The target is an EthD domain-containing protein from bacteria.

Target sequence: MIRVTILYPNEQGAWFDLGYYLDSHIPLALDRLGSAVKGVWVDHGIGAGSQGPRPPFFAMCHFLADSSEAYEKALDPHREELAQDIGNYTNVKPLIQFSEVRLSR

Starting nanobody binder, numbered sequentially along the chain: QVQLVESGGGLAKPGGSLRLSCVATGTISSNNIKGWYRQAPGKDRELVAEITSSRSTHYADSVKGRFTISRDDAKNAVYLQMSDLKSEDTAVYYCNIKTYGRYGYDLVDDDYWGQGTRVTVSS

The predicted pose of the binder on its target:
């Protein structure tokens, strides 16, 4: 299984509306992606541990999917709609990483 | 082919007011963030204010309560009403429009910038 991570960098001048993200954007994304998403985690940055109080990212979203191909196929018809909603909750350009899950407890 | 044309900069006294205007030409997606950034001599460019298509607003702490951003989508325009001007507001002000294109979950989206308009607040 793979994990798709969407990361929102904590850049100078950046803002992030967590309320809209949780109440509007994530529900929209889950509705459009449907059964391709086997799990979802949304994390709000709270710090960098011993590196300091400023988190490198405001927020992260993790989707679990069977494969990157399955995820991308489900996403393709909805890319424009989901992308255009980003401007409603942040001025940040998100980073995206696909990862293989190698350990889960 | 998107061009941003700024106006309204100039000289002001401390405590005075200015209104910046920016009009966009060309085709942009209707869902965008419009805003103003500024750069003082020897400093990095910083966010002043942004407004979303749903009219949600975001301000730098240094300008909250003094500056008001607004937009007019019929005119493809964004405005910055600056009140209670201070010498530290002296900068070149840039209009900015952010769009999130077809691949908005990717790093590459369009940012559009104006040429800048100078605001000078004389002490």
């Amino acid at each position: 299984m793979i994990r798709v991570t969407i990361l929102y960098p904590n850049e100078q001048g950046a803002w992030f509306d967590l309320g809209y993200y949780l109440d509007s954007h994530i529900p929209l994304a889950l509705d459009r992606l449907g059964s391709a998403v086997k799990g979802v985690w949304v994390d709000h940055g709270i710090g960098a541990g011993s590196q300091g109080p400023r988190p490198p990212f405001f927020a992260m979203c993790h989707f679990l999917a069977d494969s990157s191909e399955a995820y991308e196929k489900a996403l393709d018809p909805h890319r424009e709609e989901l992308a255009q909603d980003i401007g409603n909750y942040t001025n940040v350009k998100p980073l995206i990483q696909f990862s293989e899950v190698r350990l889960s407890r | 082919q998107v061009q941003l044309v700024e106006s309204g900069g100039g000289l002001a006294k401390p405590g005075g007011s200015l209104r910046l205007s920016c009009v966009a030409t060309g085709t942009i997606s209707s869902n965008n963030i419009k805003g103003w950034y500024r750069q003082a001599p020897g400093k990095d460019r910083e966010l002043v204010a942004e407004i979303t298509s749903s009219r949600s607003t975001h301000y730098a702490d240094s300008v909250k309560g003094r500056f008001t951003i607004s937009r007019d989508d019929a005119k493809n325009a964004v405005y910055l009403q600056m009140s209670d001007l201070k010498s530290e507001d002296t900068a070149v002000y840039y209009c900015n429009i952010k769009t999130y294109g077809r691949y908005g979950y990717d790093l590459v989206d369009d940012d559009y910038w104006g040429q800048g308009t100078r605001v000078t607040v004389s002490s």

All structures and binding outcomes here are computed predictions, not assay measurements.

Is binding lower or higher after the CDR3 swaps T99->D/L107->G in the starting design, our first template?

Prediction: Neither; it is about the same, and the template stays. Position 99 has no steady target contact with either side chain. L107 only grazes target K93 and P94, and glycine still grazes K93, so there seems little to lose.

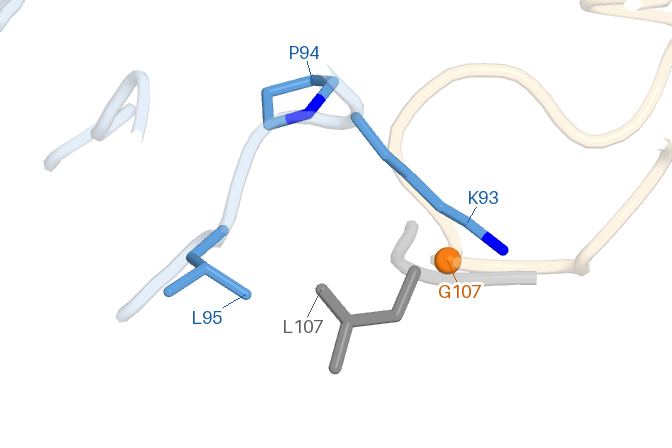
L107->G near target K93, P94 and L95, with the old side chain gray, the new one orange and target residues blue. The close-ups each come from a single predicted structure, whose polar contacts are dashed; some don't hold up in repeat predictions, and the text doesn't count them.

Briefly: I33->G in CDR1 and binding?

Prediction: It impairs binding severely, and the swap is dropped. I33 rests against target W15, G87 and N91, whereas the mutant has no reliable bound arrangement. Glycine probably leaves a cavity where a nonpolar side chain bridged these residues.

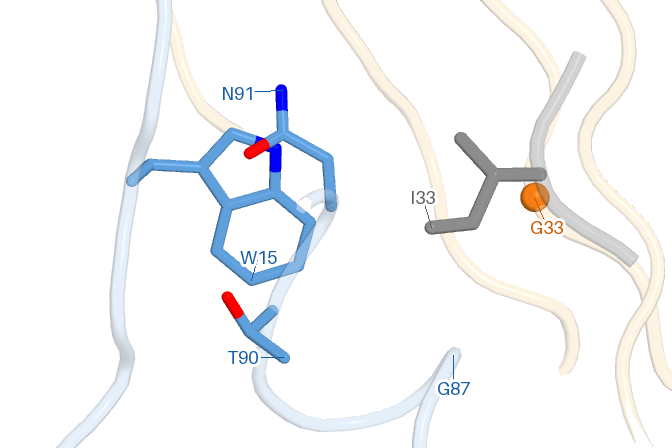
I33->G with target W15, G87, T90 and N91.

How is the thermodynamic favourability of binding affected by Y100->E/Y105->W in CDR3?

Prediction: It falls sharply, and the template stays. Y100 lies against target I86 and G87 and hydrogen-bonds to the backbone of target T90, N91 and V92, while Y105 merely brushes target I96. The mutant cannot be placed with confidence. Burying glutamate's charge in place of a ring is a plausible cause, though the tryptophan may contribute.

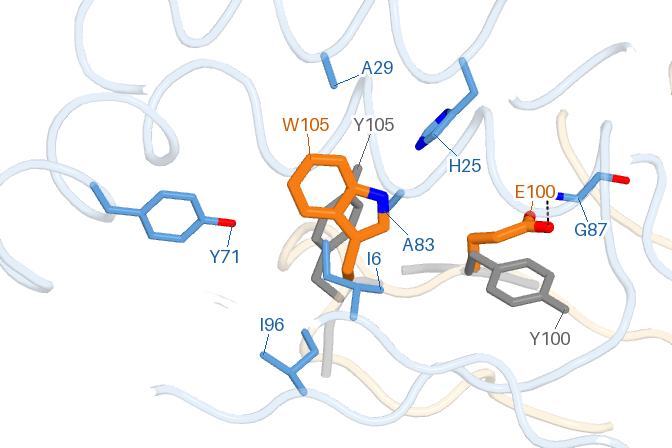
Y100->E/Y105->W with target residues including A83, G87 and I96.

Would I33->V in CDR1 with G104->F in CDR3 disrupt binding to the target?

Prediction: Yes, binding is weakened, and neither swap is kept. Valine, one carbon shorter than isoleucine, holds target G87 but loses W15 and N91. G104 only skims target P94, whereas phenylalanine meets target I6 and I86. The new contacts may not repay the lost ones, or CDR3 may need glycine's flexibility.

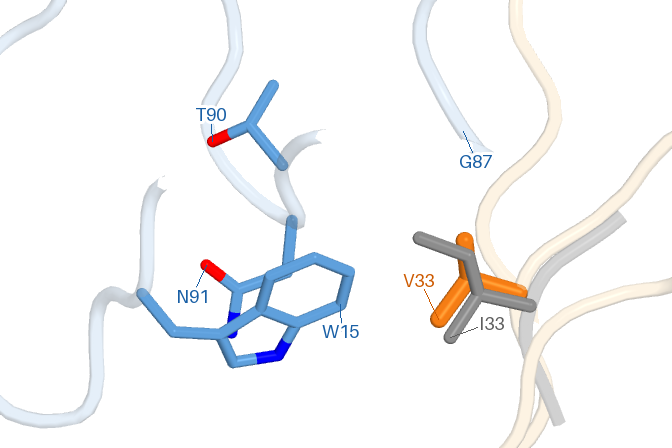
I33->V with target W15, G87, T90 and N91.

Is binding lower or higher after H58->L in CDR2?

Prediction: Much lower, so histidine stays. H58 sits against target W15, and with leucine no dependable complex emerges. A flat ring probably suits the tryptophan better than a branched aliphatic side chain does.

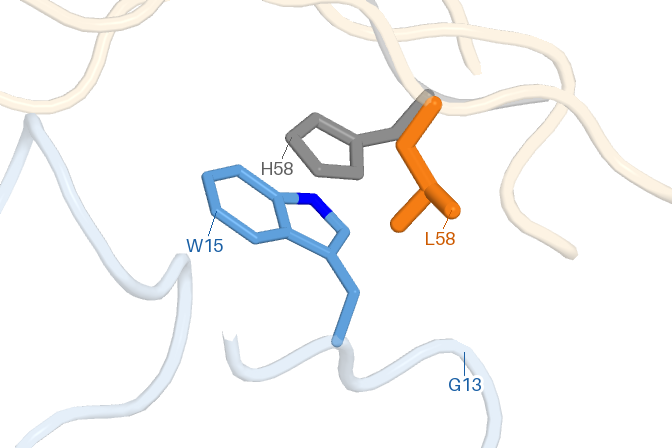
H58->L, laid onto the template's pose, with target G13 and W15.

Briefly: S29->I in CDR1 with E50->Y in CDR2, and binding?

Prediction: The pair greatly impairs it and is discarded. S29 only grazes target Q84, but E50 hydrogen-bonds to target W15 and N91. The mutant finds no convincing position. A bulky tyrosine is unlikely to reproduce the carboxylate's bonds, although neither swap is tested alone.

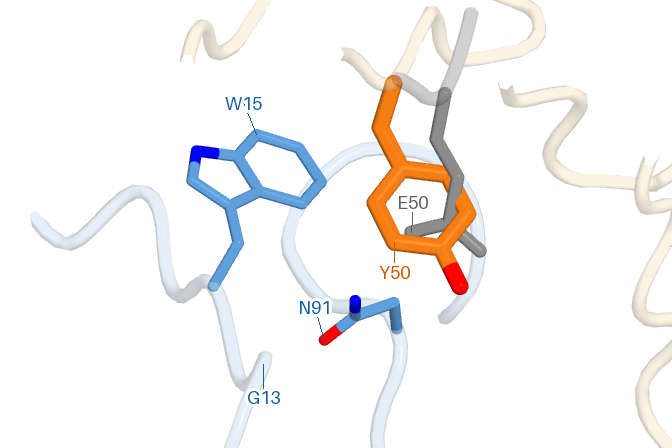
E50->Y with target G13, W15 and N91.

How is the thermodynamic favourability of binding affected by L107->I in CDR3?

Prediction: It is essentially unaffected, and leucine stays. Isoleucine settles against target P94, where leucine only brushes P94 and K93. In this template, the position seems too peripheral for the difference to matter.

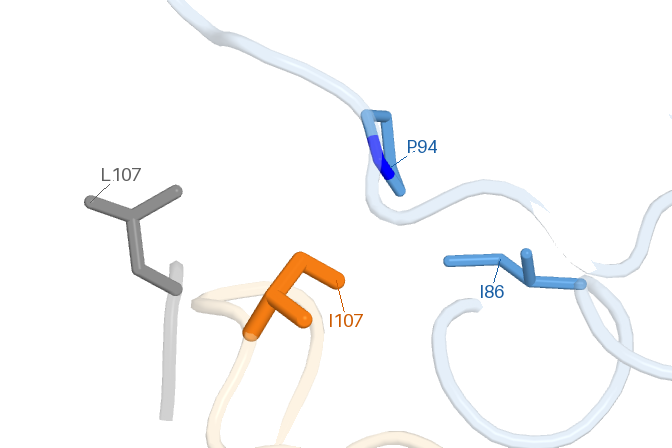
L107->I, with the old binder laid onto the new pose, near target I86 and P94.

Would S54->I in CDR2 disrupt binding to the target?

Prediction: No, it enhances binding, and this mutant becomes the template. Serine hardly reaches target N88, while isoleucine packs against both N88 and Y20. The larger nonpolar side chain probably buries surface that serine leaves exposed.

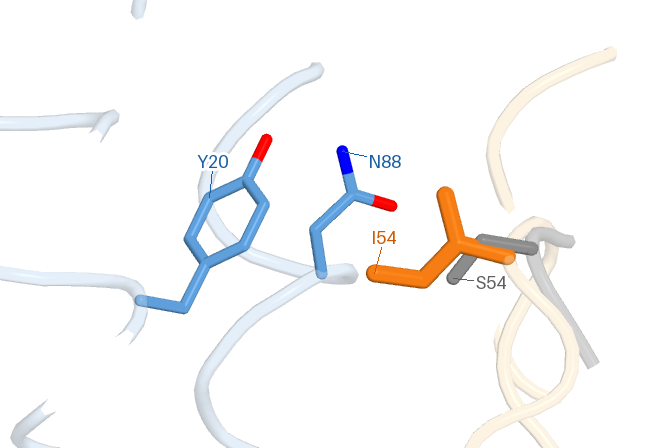
S54->I with target Y20 and N88.

Is binding lower or higher after Y100->F/R102->Y in CDR3?

Prediction: Much higher, and both swaps enter the template. Without the hydroxyl, residue 100 gives up its hydrogen bonds to the target backbone but nestles against target I86, G87, N91, V92 and K93. R102 only grazes target E80, whereas Y102 lies against target R79 and A83 and makes a backbone hydrogen bond to E80. Binder L107 also gains contact with target A83 and K93. Broader packing may explain the gain, as may removing a positive charge near target R79, but the credit cannot be divided.

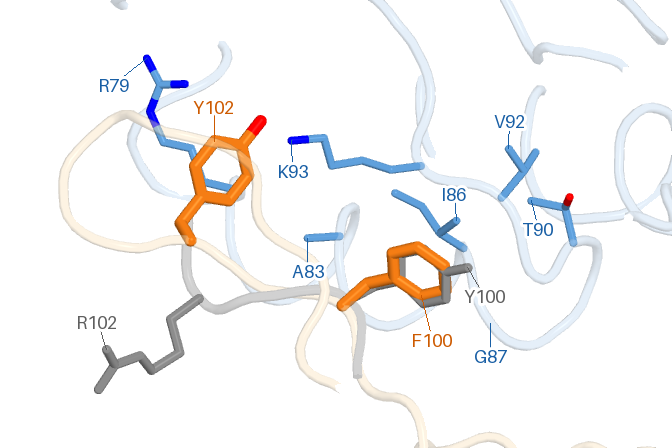
Y100->F/R102->Y with target residues including R79, A83, I86 and V92.

Briefly: I54->S in CDR2 with F100->Y in CDR3, and binding?

Prediction: The pair impairs it, so I54 and F100 stay. Serine loses the packing on target Y20 and N88. Tyrosine regains hydrogen bonds to the backbone of target N91 and V92, but covers fewer residues than phenylalanine. Since I54 helps on its own, its removal could explain the drop, leaving the choice of ring at 100 unsettled.

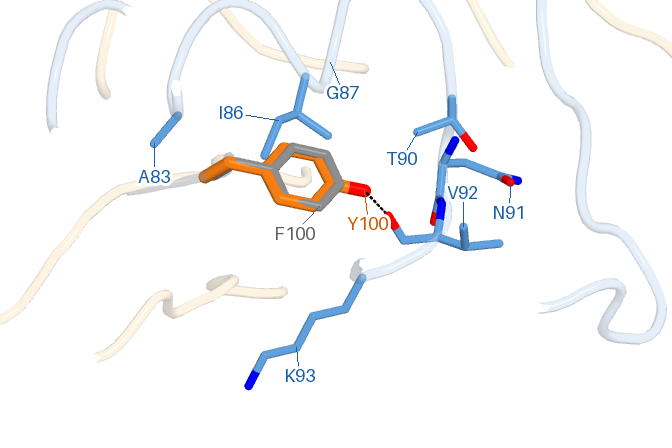
F100->Y with target residues including I86, G87, N91 and V92.

How is the thermodynamic favourability of binding affected by E50->K in CDR2 with G101->D in CDR3?

Prediction: It drops steeply, and both swaps are left behind. The mutant has no trustworthy binding mode. Lysine cannot accept the hydrogen bonds that glutamate can take from target W15 and N91. G101 lies just beside target E80 and A83, where aspartate could bring crowding and charge repulsion. Either swap might be responsible.

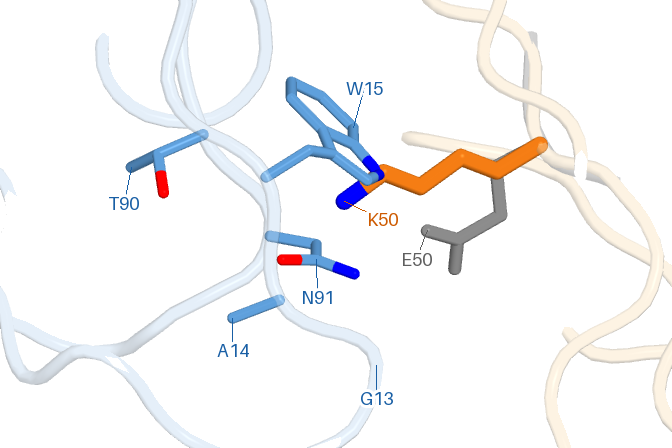
E50->K, laid onto the template's pose, with target residues including W15 and N91.

Would L107->E/V108->D in CDR3 disrupt binding to the target?

Prediction: Yes, binding is reduced, and the template stays. L107 now packs against target A83, I86, K93 and P94, while V108 skims K93. Neither acidic replacement keeps a steady contact, despite that nearby lysine, and binder Y102 loses its hold on target E80 and A83. This largely nonpolar patch appears to suit leucine better than a charge.

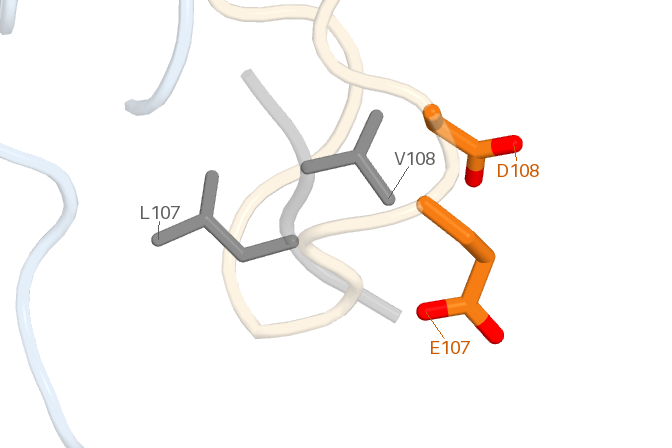
L107->E/V108->D, with the old binder laid onto the new pose and no target residue close enough to draw.

Is binding lower or higher after Y105->R/D110->T in CDR3?

Prediction: Higher, and both swaps join the template. Y105 rests on target R79. Arginine keeps that contact, adds target E72 and forms salt bridges with target E69 and D76, which apparently outweigh the like charge of R79. Position 110 has no steady contact before or after, so arginine is the likelier contributor, though it is not tested alone.

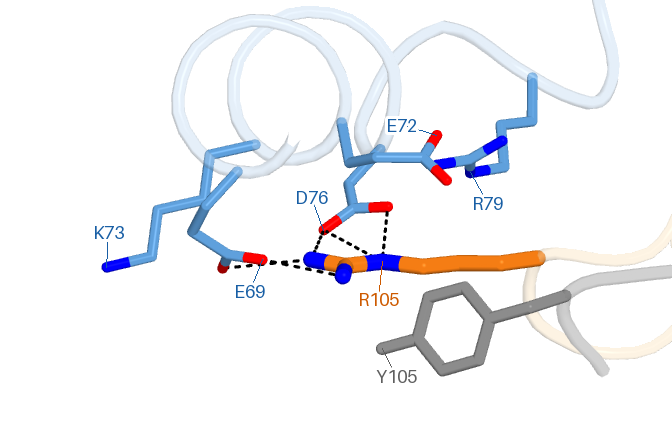
Y105->R with target E69, E72, K73, D76 and R79.

Briefly: R105->K/L107->N in CDR3 and binding?

Prediction: The pair impairs it badly and is not kept. Lysine preserves the charge but holds neither salt bridge to target E69 and D76, perhaps because it lacks arginine's broad guanidinium group. Polar asparagine loses leucine's packing on target I86 and P94 and its backbone hydrogen bond to target K93. Both losses may count.

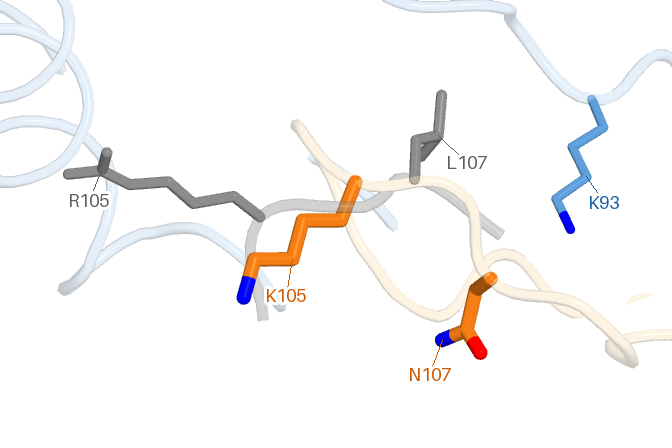
R105->K/L107->N, with the old binder laid onto the new pose, near target K93.

How is the thermodynamic favourability of binding affected by L107->P in CDR3?

Prediction: It goes far down, so leucine stays. Proline keeps none of the contacts with target I86, K93 and P94. Binder F100 and Y102 also lose contacts, while binder Y103 shifts toward target H25 and L75. Proline's rigid backbone probably reshapes the loop. Position 107 tolerates glycine in the starting design, but seems to matter more once leucine is packed in.

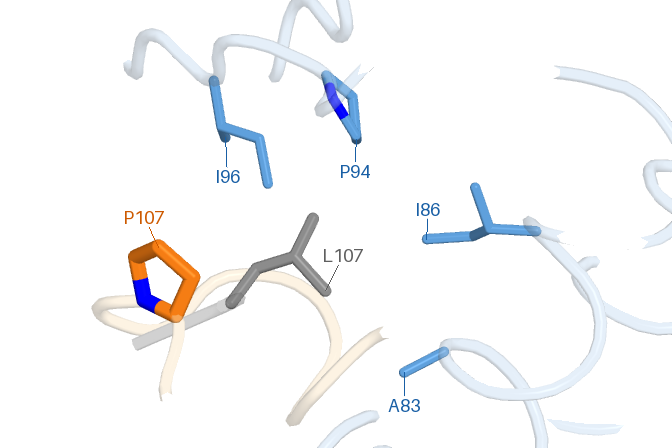
L107->P with target A83, I86, P94 and I96.

Would F100->Q/D109->T in CDR3 disrupt binding to the target?

Prediction: Yes, severely, and the template stays. Glutamine hydrogen-bonds to the backbone of target V92, but of phenylalanine's packing partners retains only target I86. Threonine touches target K93 as aspartate does, though without the complementary charge. Binder R105 also loses its salt bridge to target E69. The missing ring is the likelier cause.

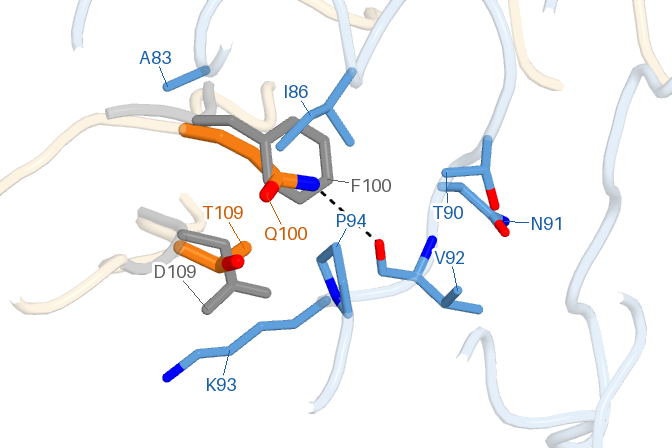
F100->Q/D109->T with target residues including I86, V92 and K93.

Is binding lower or higher after S53->L in CDR2 with F100->M in CDR3?

Prediction: Much lower, and neither swap is retained. Position 53 only brushes target N88 with either side chain. Methionine keeps target I86, V92 and K93 but loses G87 and N91, and binder S29 loses a hydrogen bond to target Q84. A flexible nonpolar chain seems a poor substitute for a flat ring, though the leucine may share the blame.

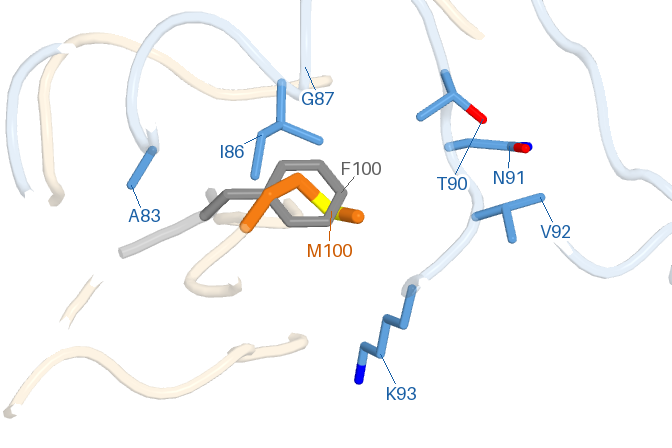
F100->M with target residues including I86, G87, N91, V92 and K93.

Briefly: F100->I/L107->E in CDR3 and binding?

Prediction: The pair strongly impairs it, and the template stays. Isoleucine reaches only target I86 and N91. Glutamate gives up leucine's contacts and just grazes target A83, while binder Y102 slips from target R79 toward P94. Changing both residues that cover target I86 probably unseats the loop.

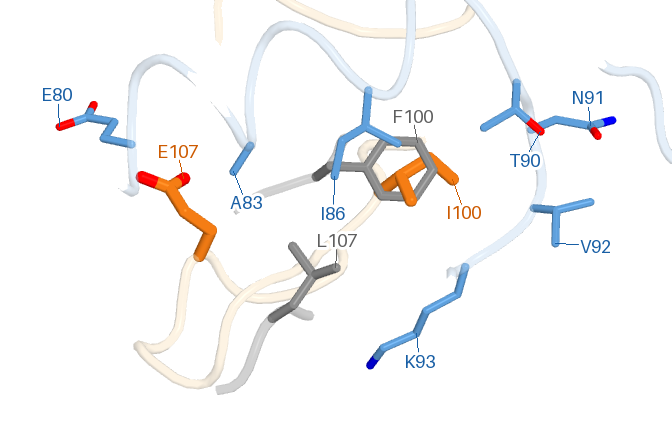
F100->I/L107->E with target residues including A83, I86 and N91.

How is the thermodynamic favourability of binding affected by I33->F in CDR1 with H58->I in CDR2?

Prediction: It declines greatly, and both swaps are dropped. I33 and H58 both lean on target W15, and the mutant yields no reliable complex. Phenylalanine may be too large at 33, but losing the ring at 58 could suffice, as H58->L suggests.

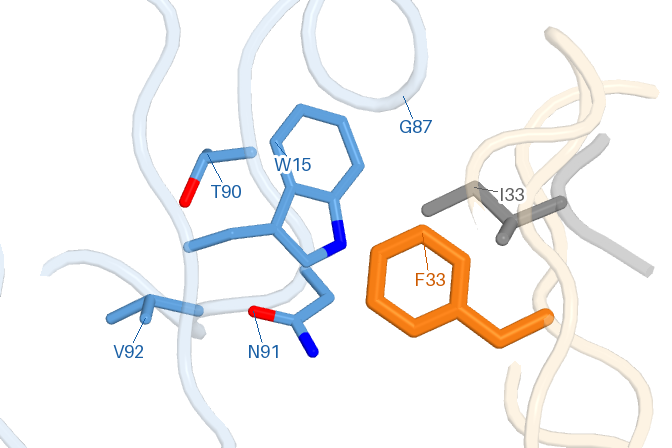
I33->F with target W15, G87, T90, N91 and V92.

The best design carries S54->I/Y100->F/R102->Y/Y105->R/D110->T and is predicted to bind far better than the start, with a confidently modelled interface.

Final sequence: QVQLVESGGGLAKPGGSLRLSCVATGTISSNNIKGWYRQAPGKDRELVAEITSIRSTHYADSVKGRFTISRDDAKNAVYLQMSDLKSEDTAVYYCNIKTFGYYGRDLVDTDYWGQGTRVTVSS

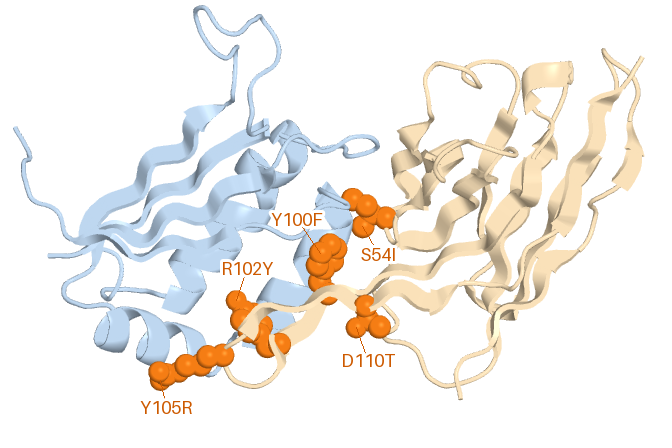
The final complex, with the target pale blue, the binder pale orange and side chains that differ from the start as orange spheres.

Around target W15 and N91, the predictions favor keeping the binder's I33 for nonpolar packing, E50 for hydrogen bonds and H58 for its ring. Beside target Y20 and N88, they favor a nonpolar side chain such as isoleucine at binder position 54.

In CDR3, they favor an aromatic ring at 100, against target I86, G87 and N91 to K93, and leucine at 107, against target I86 and P94. Tyrosine at 102 covers target R79 and A83, and arginine at 105 pairs with target E69 and D76. The evidence for binder positions 50, 100, 102 and 105 comes only from combined swaps.

The predictions weigh against shrinking binder residue 33, removing the ring at 58 or 100, replacing E50, and putting proline or a polar side chain at 107 once it is packed against the target.